Biochemist: The target is a DNA-binding transcriptional MerR regulator from Rhodospirillales.

Its sequence is: MKLLDIGEVAEISGLRPSALRHYEEVGLITSVARRGLRRVFPPEVLLQLNLIAMGKAAGFSLDEIAGMFGRNGLPDLPRATLEEKALELEQQIRKLTALRDTLRHVAHCRAPSHMECPKFRRLVSLAGRKAAKSGGKRRKRVAVKRAVRR

The starting nanobody is: DVQLVESGGGLVQPGGSLRLSCAYSGSGIIFLSADWYRQAPGKERELVAGILVADPGYADSTNYADSVKGRFTISRDSAKNTVYLQMNSLKPEDTAVYYCNAVFRRGYLSRRYWGQGTQVTVSS

A model of the two together, with the target as the first chain:
């Protein structure tokens, strides 16, 4: 079995070693041994990291990602949760479509500059509100069983 | 469900020997590695020995704490789903609760499990 140390995993995955240590601390990945003080992982960890990245991109929390794998370690995605995420993505598509349409209107606006276009100024105002809301709702950490790490 | 059960602890005289066993079970698991830890009263838990499963035809990789090197031997028997710690030339400072810790893969995930511990007491 070809093992990867934490530095090699970081290089291949593009993640920082601190992120990998955090994922292990919360139980999302598991090292199989140490070489000196360095953690070593089986190559399957790379697939695990790709699945974690996919879940985050789709809007799943770390708790939800941890639950994607059944007791036997095979993927087991809750059908109801998948339907809920699809509906959330549909709502995002509708919002992005409206934004795209507004940008096209602004592109054809006759104002002498974009800052004189009322629709452009509304876009700028709305972007500021979205940034504030997104920053506020993303900060929750999920407690994971620490007994996995020892 | 994965279970680890330690056994083989007890009271032994200095210079004596004990063999600890860590029997594991679970559906669809592949054994990857195990460690023995110990914790003496008032001290932090410390790594004693580890074994990492090798490919067929190769010897498993083992490692030991300096304090037990040459006296303790970690081994496994895959037919019995058991990891062993042979402890020879025991000293009073080896007195501790010994814990088995093992990593198993199921599908694409690896997980670490702990046993509940077995007491080893070395006393005259």

Every structure and binding effect we discuss is computed rather than measured.

Numbering sequentially along each chain, the first round changes the binder's Ser33 to Asn, Arg105 to Gln and Leu109 to Phe. Gain, loss or no change?

Structural biologist: A predicted loss, so the starting design stays. The variant has no reliable pose, but neutral glutamine cannot keep Arg105's salt bridge with target Glu44, which may contribute.

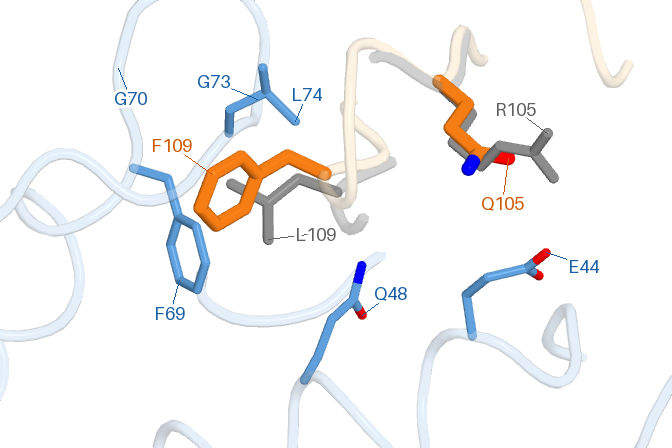
Leu109 to Phe and Arg105 to Gln, overlaid on the starting pose near target Glu44, Gln48 and Gly73, with old side chains gray, new ones orange and target residues blue. These views use one predicted model apiece and draw its polar contacts as dashes; the text goes by what most predictions agree on, which may be fewer bonds.

Biochemist: What is expected from Leu32 to Tyr with Tyr108 to Leu?

Structural biologist: Likely improved binding, and both are carried forward. In CDR1, Tyr32 keeps leucine's packing against target Met1 and Val32, reaches Pro42 and hydrogen-bonds to Glu44. A ring tipped with a hydroxyl seems to suit this nonpolar patch with its acidic edge. In CDR3, Leu108 still touches target Leu47 and Leu74, adding Pro75 and a backbone hydrogen bond with Gly73.

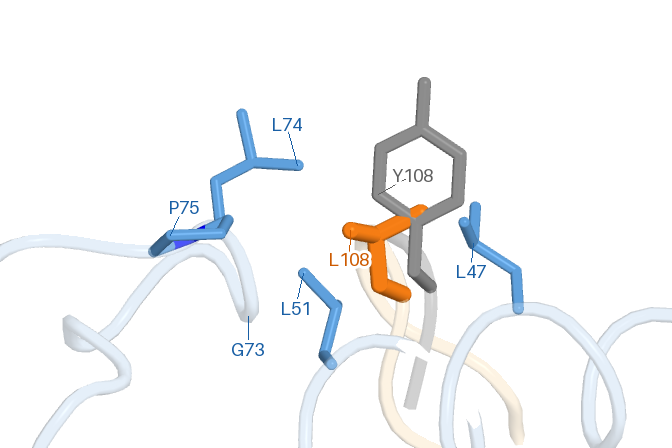
Tyr108 to Leu, beside target Leu47, Gly73, Leu74 and Pro75.

Biochemist: What follows from Arg106 to Ser with Arg111 to His?

Structural biologist: Decline, by prediction, so neither is kept. Arg106 rests against target Asn72, while Arg111 only grazes Gly27 and Thr30. The replacements cannot be placed with confidence, leaving the cause unclear.

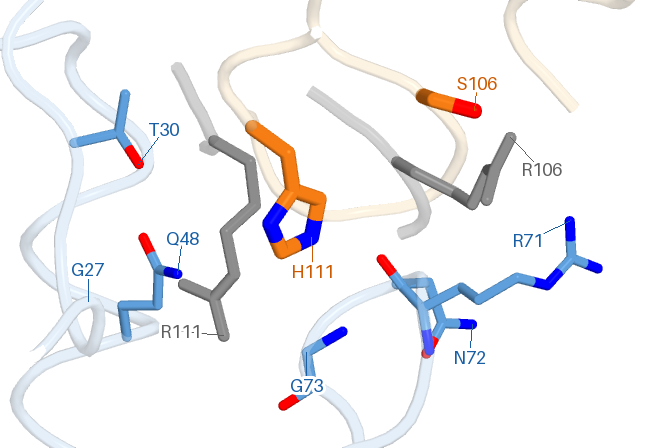
Arg106 to Ser and Arg111 to His, with target Gly27, Thr30 and Asn72.

Biochemist: Gain, loss or no change from Leu109 to Phe with Arg111 to His?

Structural biologist: A computed loss, and the pair is dropped. Leu109 lies against target Phe69 and Gly73; the larger ring keeps Phe69 but exchanges Gly73 for Leu28 and Gln48. His111 hardly reaches target Thr30. Losing touch with the Gly73 loop may matter, though either mutation could be responsible.

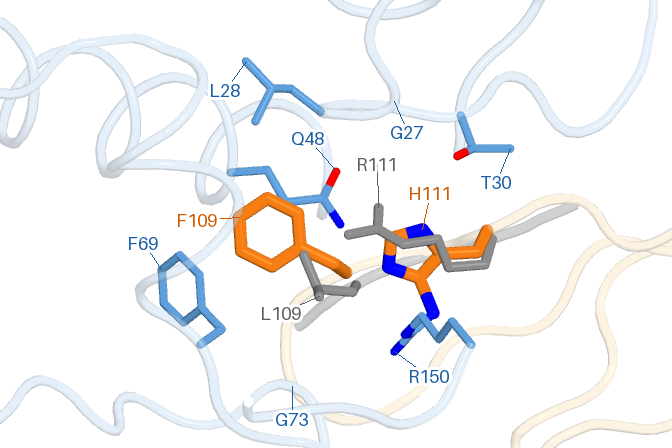
Leu109 to Phe and Arg111 to His, with target Leu28, Thr30, Gln48 and Phe69.

Biochemist: How should Ser33 to Asp with Leu52 to His compare with the best design so far?

Structural biologist: Likely much impaired, so both are discarded. Ser33 hydrogen-bonds to the backbone of target Val32, and Leu52 in CDR2 covers target Leu3, Val32 and Ala33. No dependable pose emerges, but charged or polar replacements plausibly fit that greasy surface poorly.

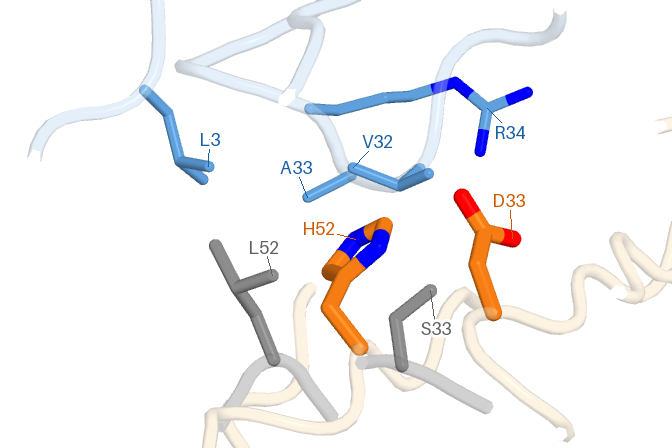
Ser33 to Asp and Leu52 to His, near target Leu3, Val32 and Ala33.

Biochemist: A verdict on Tyr32 to Leu with Leu109 to Ile?

Structural biologist: Decline is the prediction, and neither stays. Ile109 touches target Phe69 and Gly73 just as leucine does. Leu32 retains only target Val32, giving up Met1, Pro42 and the hydrogen bond to Glu44, which makes it the likelier cause.

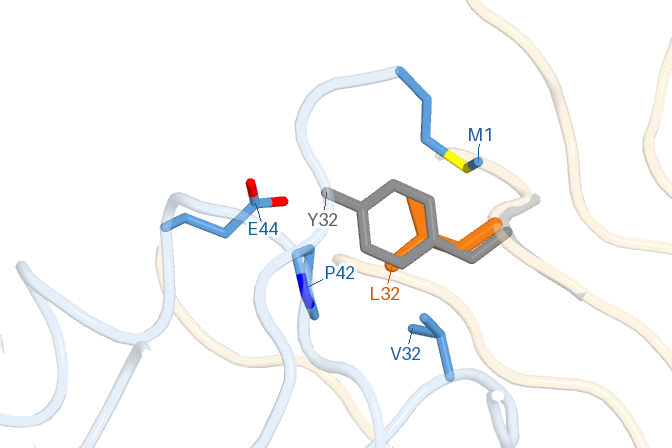
Tyr32 to Leu, with target Met1, Val32, Pro42 and Glu44.

Biochemist: And Tyr32 to Leu with Leu109 to Phe: gain, loss or no change?

Structural biologist: A large predicted loss, with no trustworthy pose, so this pair goes too. It differs from the previous variant only at binder position 109, suggesting that bulky phenylalanine fits less well than isoleucine in this setting.

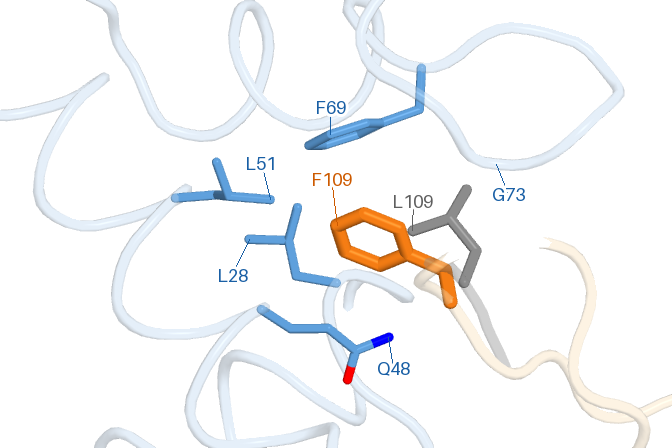
Leu109 to Phe, among target Gln48, Leu51, Phe69 and Gly73.

Biochemist: What is the expected outcome of Asp55 to Trp with Leu108 to Ile?

Structural biologist: Likely far weaker binding, and neither is adopted. Asp55 hydrogen-bonds to the backbone of target Met1, while Leu108 nestles against target Leu47, Leu74 and Pro75. The new contacts are uncertain. Tryptophan may crowd the target's N-terminus, or isoleucine's branch near the backbone may disturb CDR3.

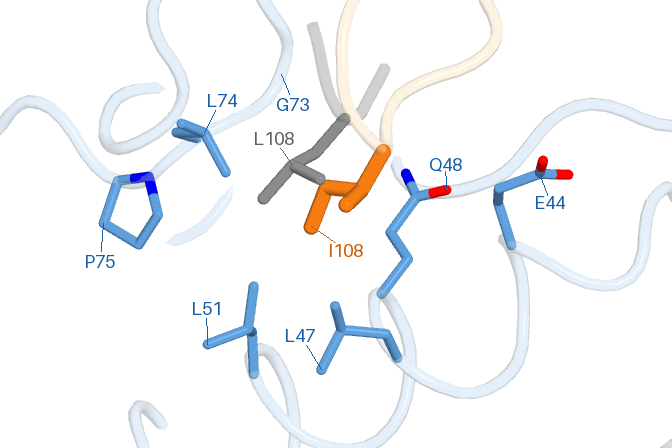
Leu108 to Ile, near target Leu47, Gln48, Leu74 and Pro75.

Biochemist: Describe Tyr32 to Met with Arg105 to Lys.

Structural biologist: Decline, predicted to be steep, so the best design so far stands. Both original residues engage target Glu44. Methionine lacks the hydroxyl, and lysine keeps the charge without arginine's broad hydrogen-bonding group. A loosened hold on Glu44 is only an inference, since the pose is unresolved.

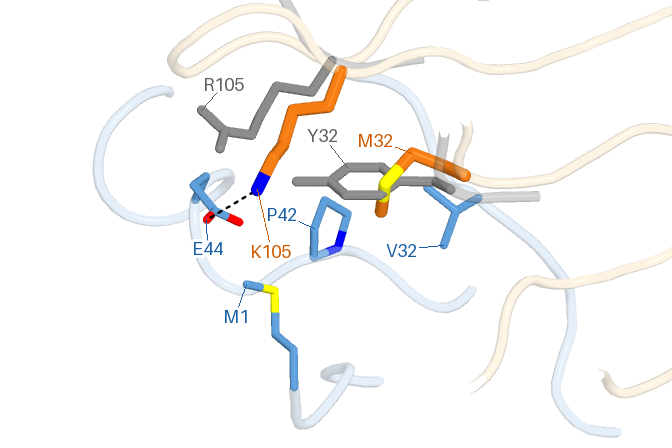
Tyr32 to Met and Arg105 to Lys, with target Met1, Val32, Pro42 and Glu44.

Biochemist: Gain, loss or no change from Gly107 to Asn with Leu109 to Phe?

Structural biologist: A predicted gain, and both are kept. Gly107 offers a backbone hydrogen bond to target Asn72; asparagine also bonds to that backbone and leans on Gly73 and Leu74. Phe109 keeps target Phe69 and Gly73 and adds Gln48, Leu51, Leu74 and Pro75, a largely hydrophobic seat. Binder Leu108 gives up target Pro75 and its bond to Gln48. Since the earlier Phe109 variants lose, Asn107 may shape the loop to accommodate the ring.

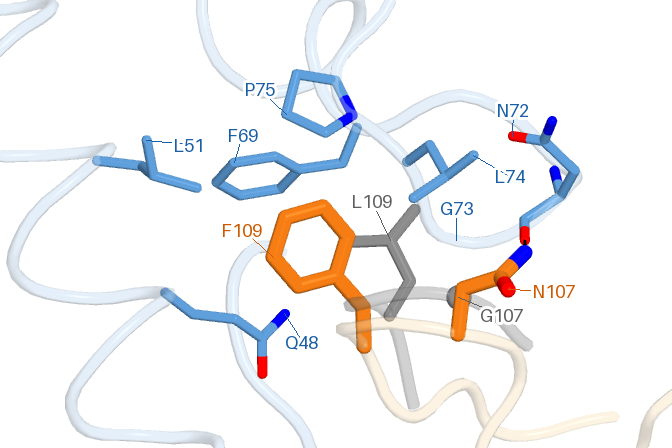
Gly107 to Asn and Leu109 to Phe, with target Leu51, Phe69, Asn72 and Leu74.

Biochemist: How is Tyr32 to Thr with Asp55 to Ile expected to fare?

Structural biologist: Likely much worse, so both are set aside. There is no convincing pose, but threonine is probably too short to span target Met1, Val32, Pro42 and Glu44, and isoleucine's side chain cannot replace Asp55's hydrogen bond to target Met1.

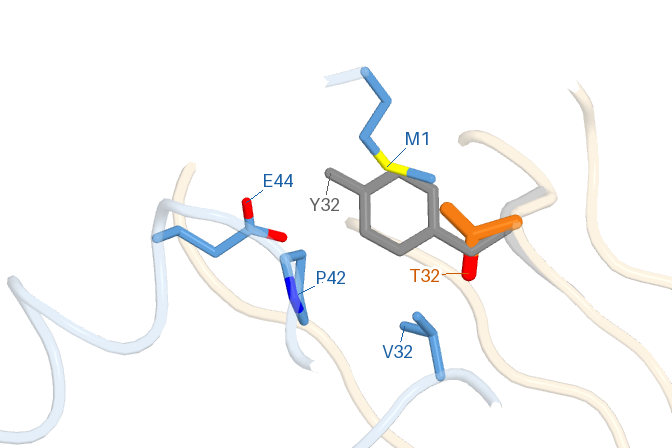
Tyr32 to Thr, overlaid on the earlier design's pose beside target Met1, Val32, Pro42 and Glu44.

Biochemist: Your a verdict on Leu108 to Tyr with Arg111 to His?

Structural biologist: Improvement, as modelled, and both go forward. Tyr108 keeps leucine's contacts with target Leu47, Gly73 and Leu74. Arg111 by now hydrogen-bonds to the backbone of target Phe69; histidine bonds to that of Gly70 instead and settles against Phe69 and Arg71. The compact ring may suit this loop once position 111 lies beside it, which could explain why earlier His111 variants fare differently.

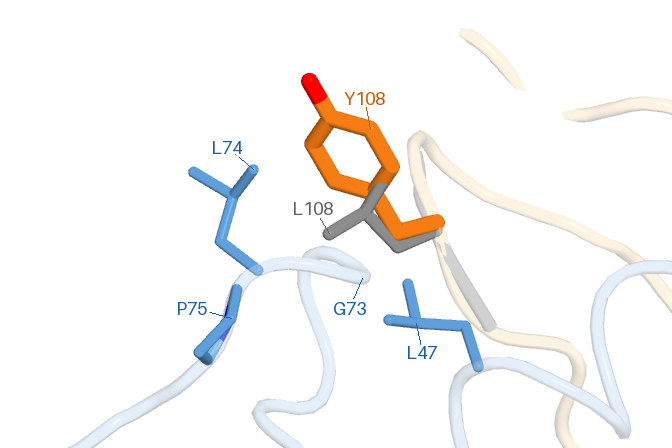
Leu108 to Tyr, beside target Leu47, Gly73, Leu74 and Pro75.

Biochemist: Gain, loss or no change from Tyr58 to Lys, Phe104 to Val and Arg106 to Ser?

Structural biologist: A computed gain, and all three stay. Where Arg106 rests on target Asn72, the small serine hydrogen-bonds to its backbone. Binder positions 58 and 104 make no lasting target contact before or after, so any effect is probably indirect. Elsewhere, Tyr32 gains target Leu3 and Pro43, and Phe109 a backbone bond with target Gly73, while Asp55 loses its bond to target Met1 and Tyr108 leaves target Leu47. No single mutation can take the credit.

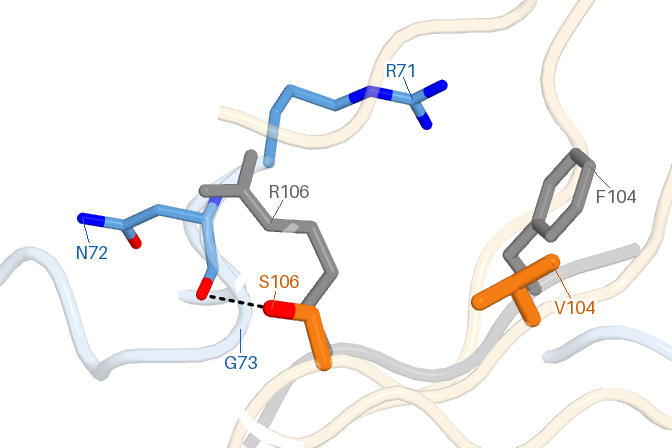
Arg106 to Ser and Phe104 to Val, with target Arg71, Asn72 and Gly73.

Biochemist: What should Tyr32 to Leu with Asn107 to Gly do, relative to the best design so far?

Structural biologist: Likely impair binding severely, so neither is retained. The variant cannot be positioned reliably. Presumably it weakens two patches at once, removing the tyrosine that bonds to target Glu44 and the asparagine that lies along target Asn72, Gly73 and Leu74.

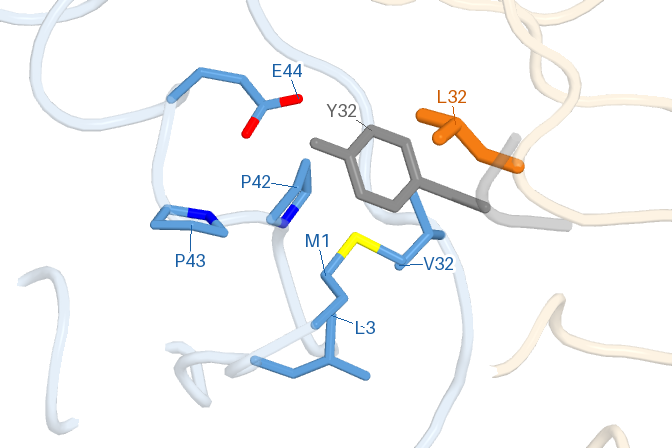
Tyr32 to Leu, among target Met1, Leu3, Val32, Pro42, Pro43 and Glu44.

Biochemist: Sum up Ser33 to Gly with Ser106 to Asp.

Structural biologist: Decline, in the prediction, so both serines remain. Gly33 loses the hydrogen bond to target Val32 and scarcely brushes it. Asp106 still touches target Asn72 but no longer bonds to its backbone. New packing elsewhere, such as binder Leu52 on target Val40, apparently fails to compensate for the missing hydroxyls.

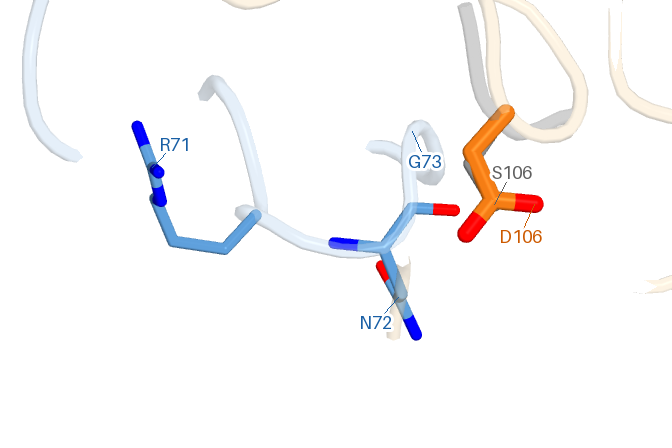
Ser106 to Asp, beside target Arg71, Asn72 and Gly73.

Biochemist: Gain, loss or no change from Tyr32 to Phe with Asp55 to Gly?

Structural biologist: A large predicted loss, and neither is kept. Phe32 preserves all of tyrosine's packing but lacks the hydrogen bond to target Glu44. Asp55 only skims target Met1 and Lys2, and Gly55 makes no stable contact. That points toward the hydroxyl, although glycine could also loosen CDR2.

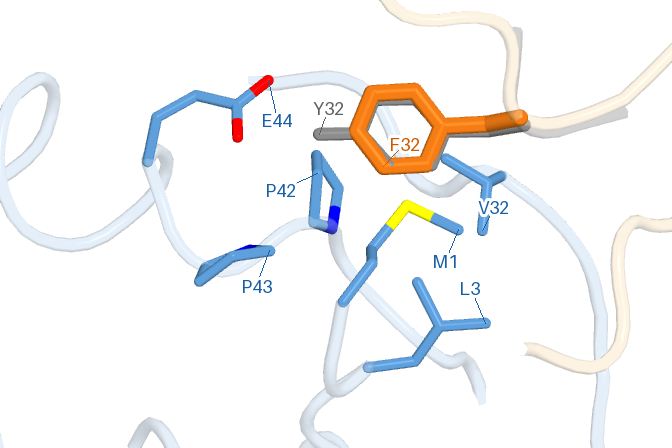
Tyr32 to Phe, among target Met1, Leu3, Val32, Pro42, Pro43 and Glu44.

Biochemist: Which design comes out best overall?

Structural biologist: The one from round thirteen, predicted to bind far better than the start, with moderate confidence in its modelled interface. It differs from the start by carrying Tyr32, Lys58, Val104, Ser106, Asn107, Phe109 and His111.

Its sequence is: DVQLVESGGGLVQPGGSLRLSCAYSGSGIIFYSADWYRQAPGKERELVAGILVADPGKADSTNYADSVKGRFTISRDSAKNTVYLQMNSLKPEDTAVYYCNAVVRSNYFSHRYWGQGTQVTVSS

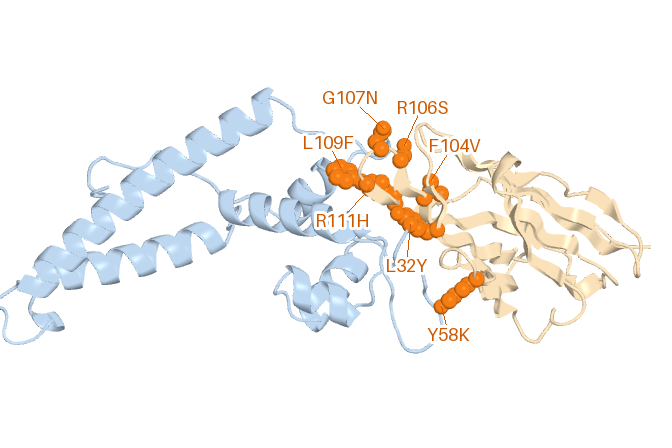
The whole final complex, with the target pale blue, the binder pale orange and side chains that differ from the start as orange spheres.

Biochemist: So what does this target want from a binder?

Structural biologist: The predictions favor tyrosine at binder position 32, with its ring against target Met1, Leu3, Val32, Pro42 and Pro43 and its hydroxyl on Glu44. Around it they favor a small hydrogen-bonding serine at 33, hydrophobic leucine at 52 and arginine at 105, beside target Glu44.

Along the target loop from Phe69 to Pro75, they favor small polar binder residues that bond to backbone, Ser106 and Asn107, followed by a large packing residue at 108, tyrosine or leucine, and the rings of Phe109 and His111. These seem to depend on their neighbors, since Ser106, Phe109 and His111 each appear first in losing combinations.

The predictions argue against replacing Tyr32, putting charged or polar groups at 33 and 52 as aspartate and histidine together, or removing both hydroxyls at 33 and 106. Every variant replacing Asp55 also fares far worse, despite its sparse contacts. Because mutations always come in groups, these preferences are firmer for combinations than for any single residue.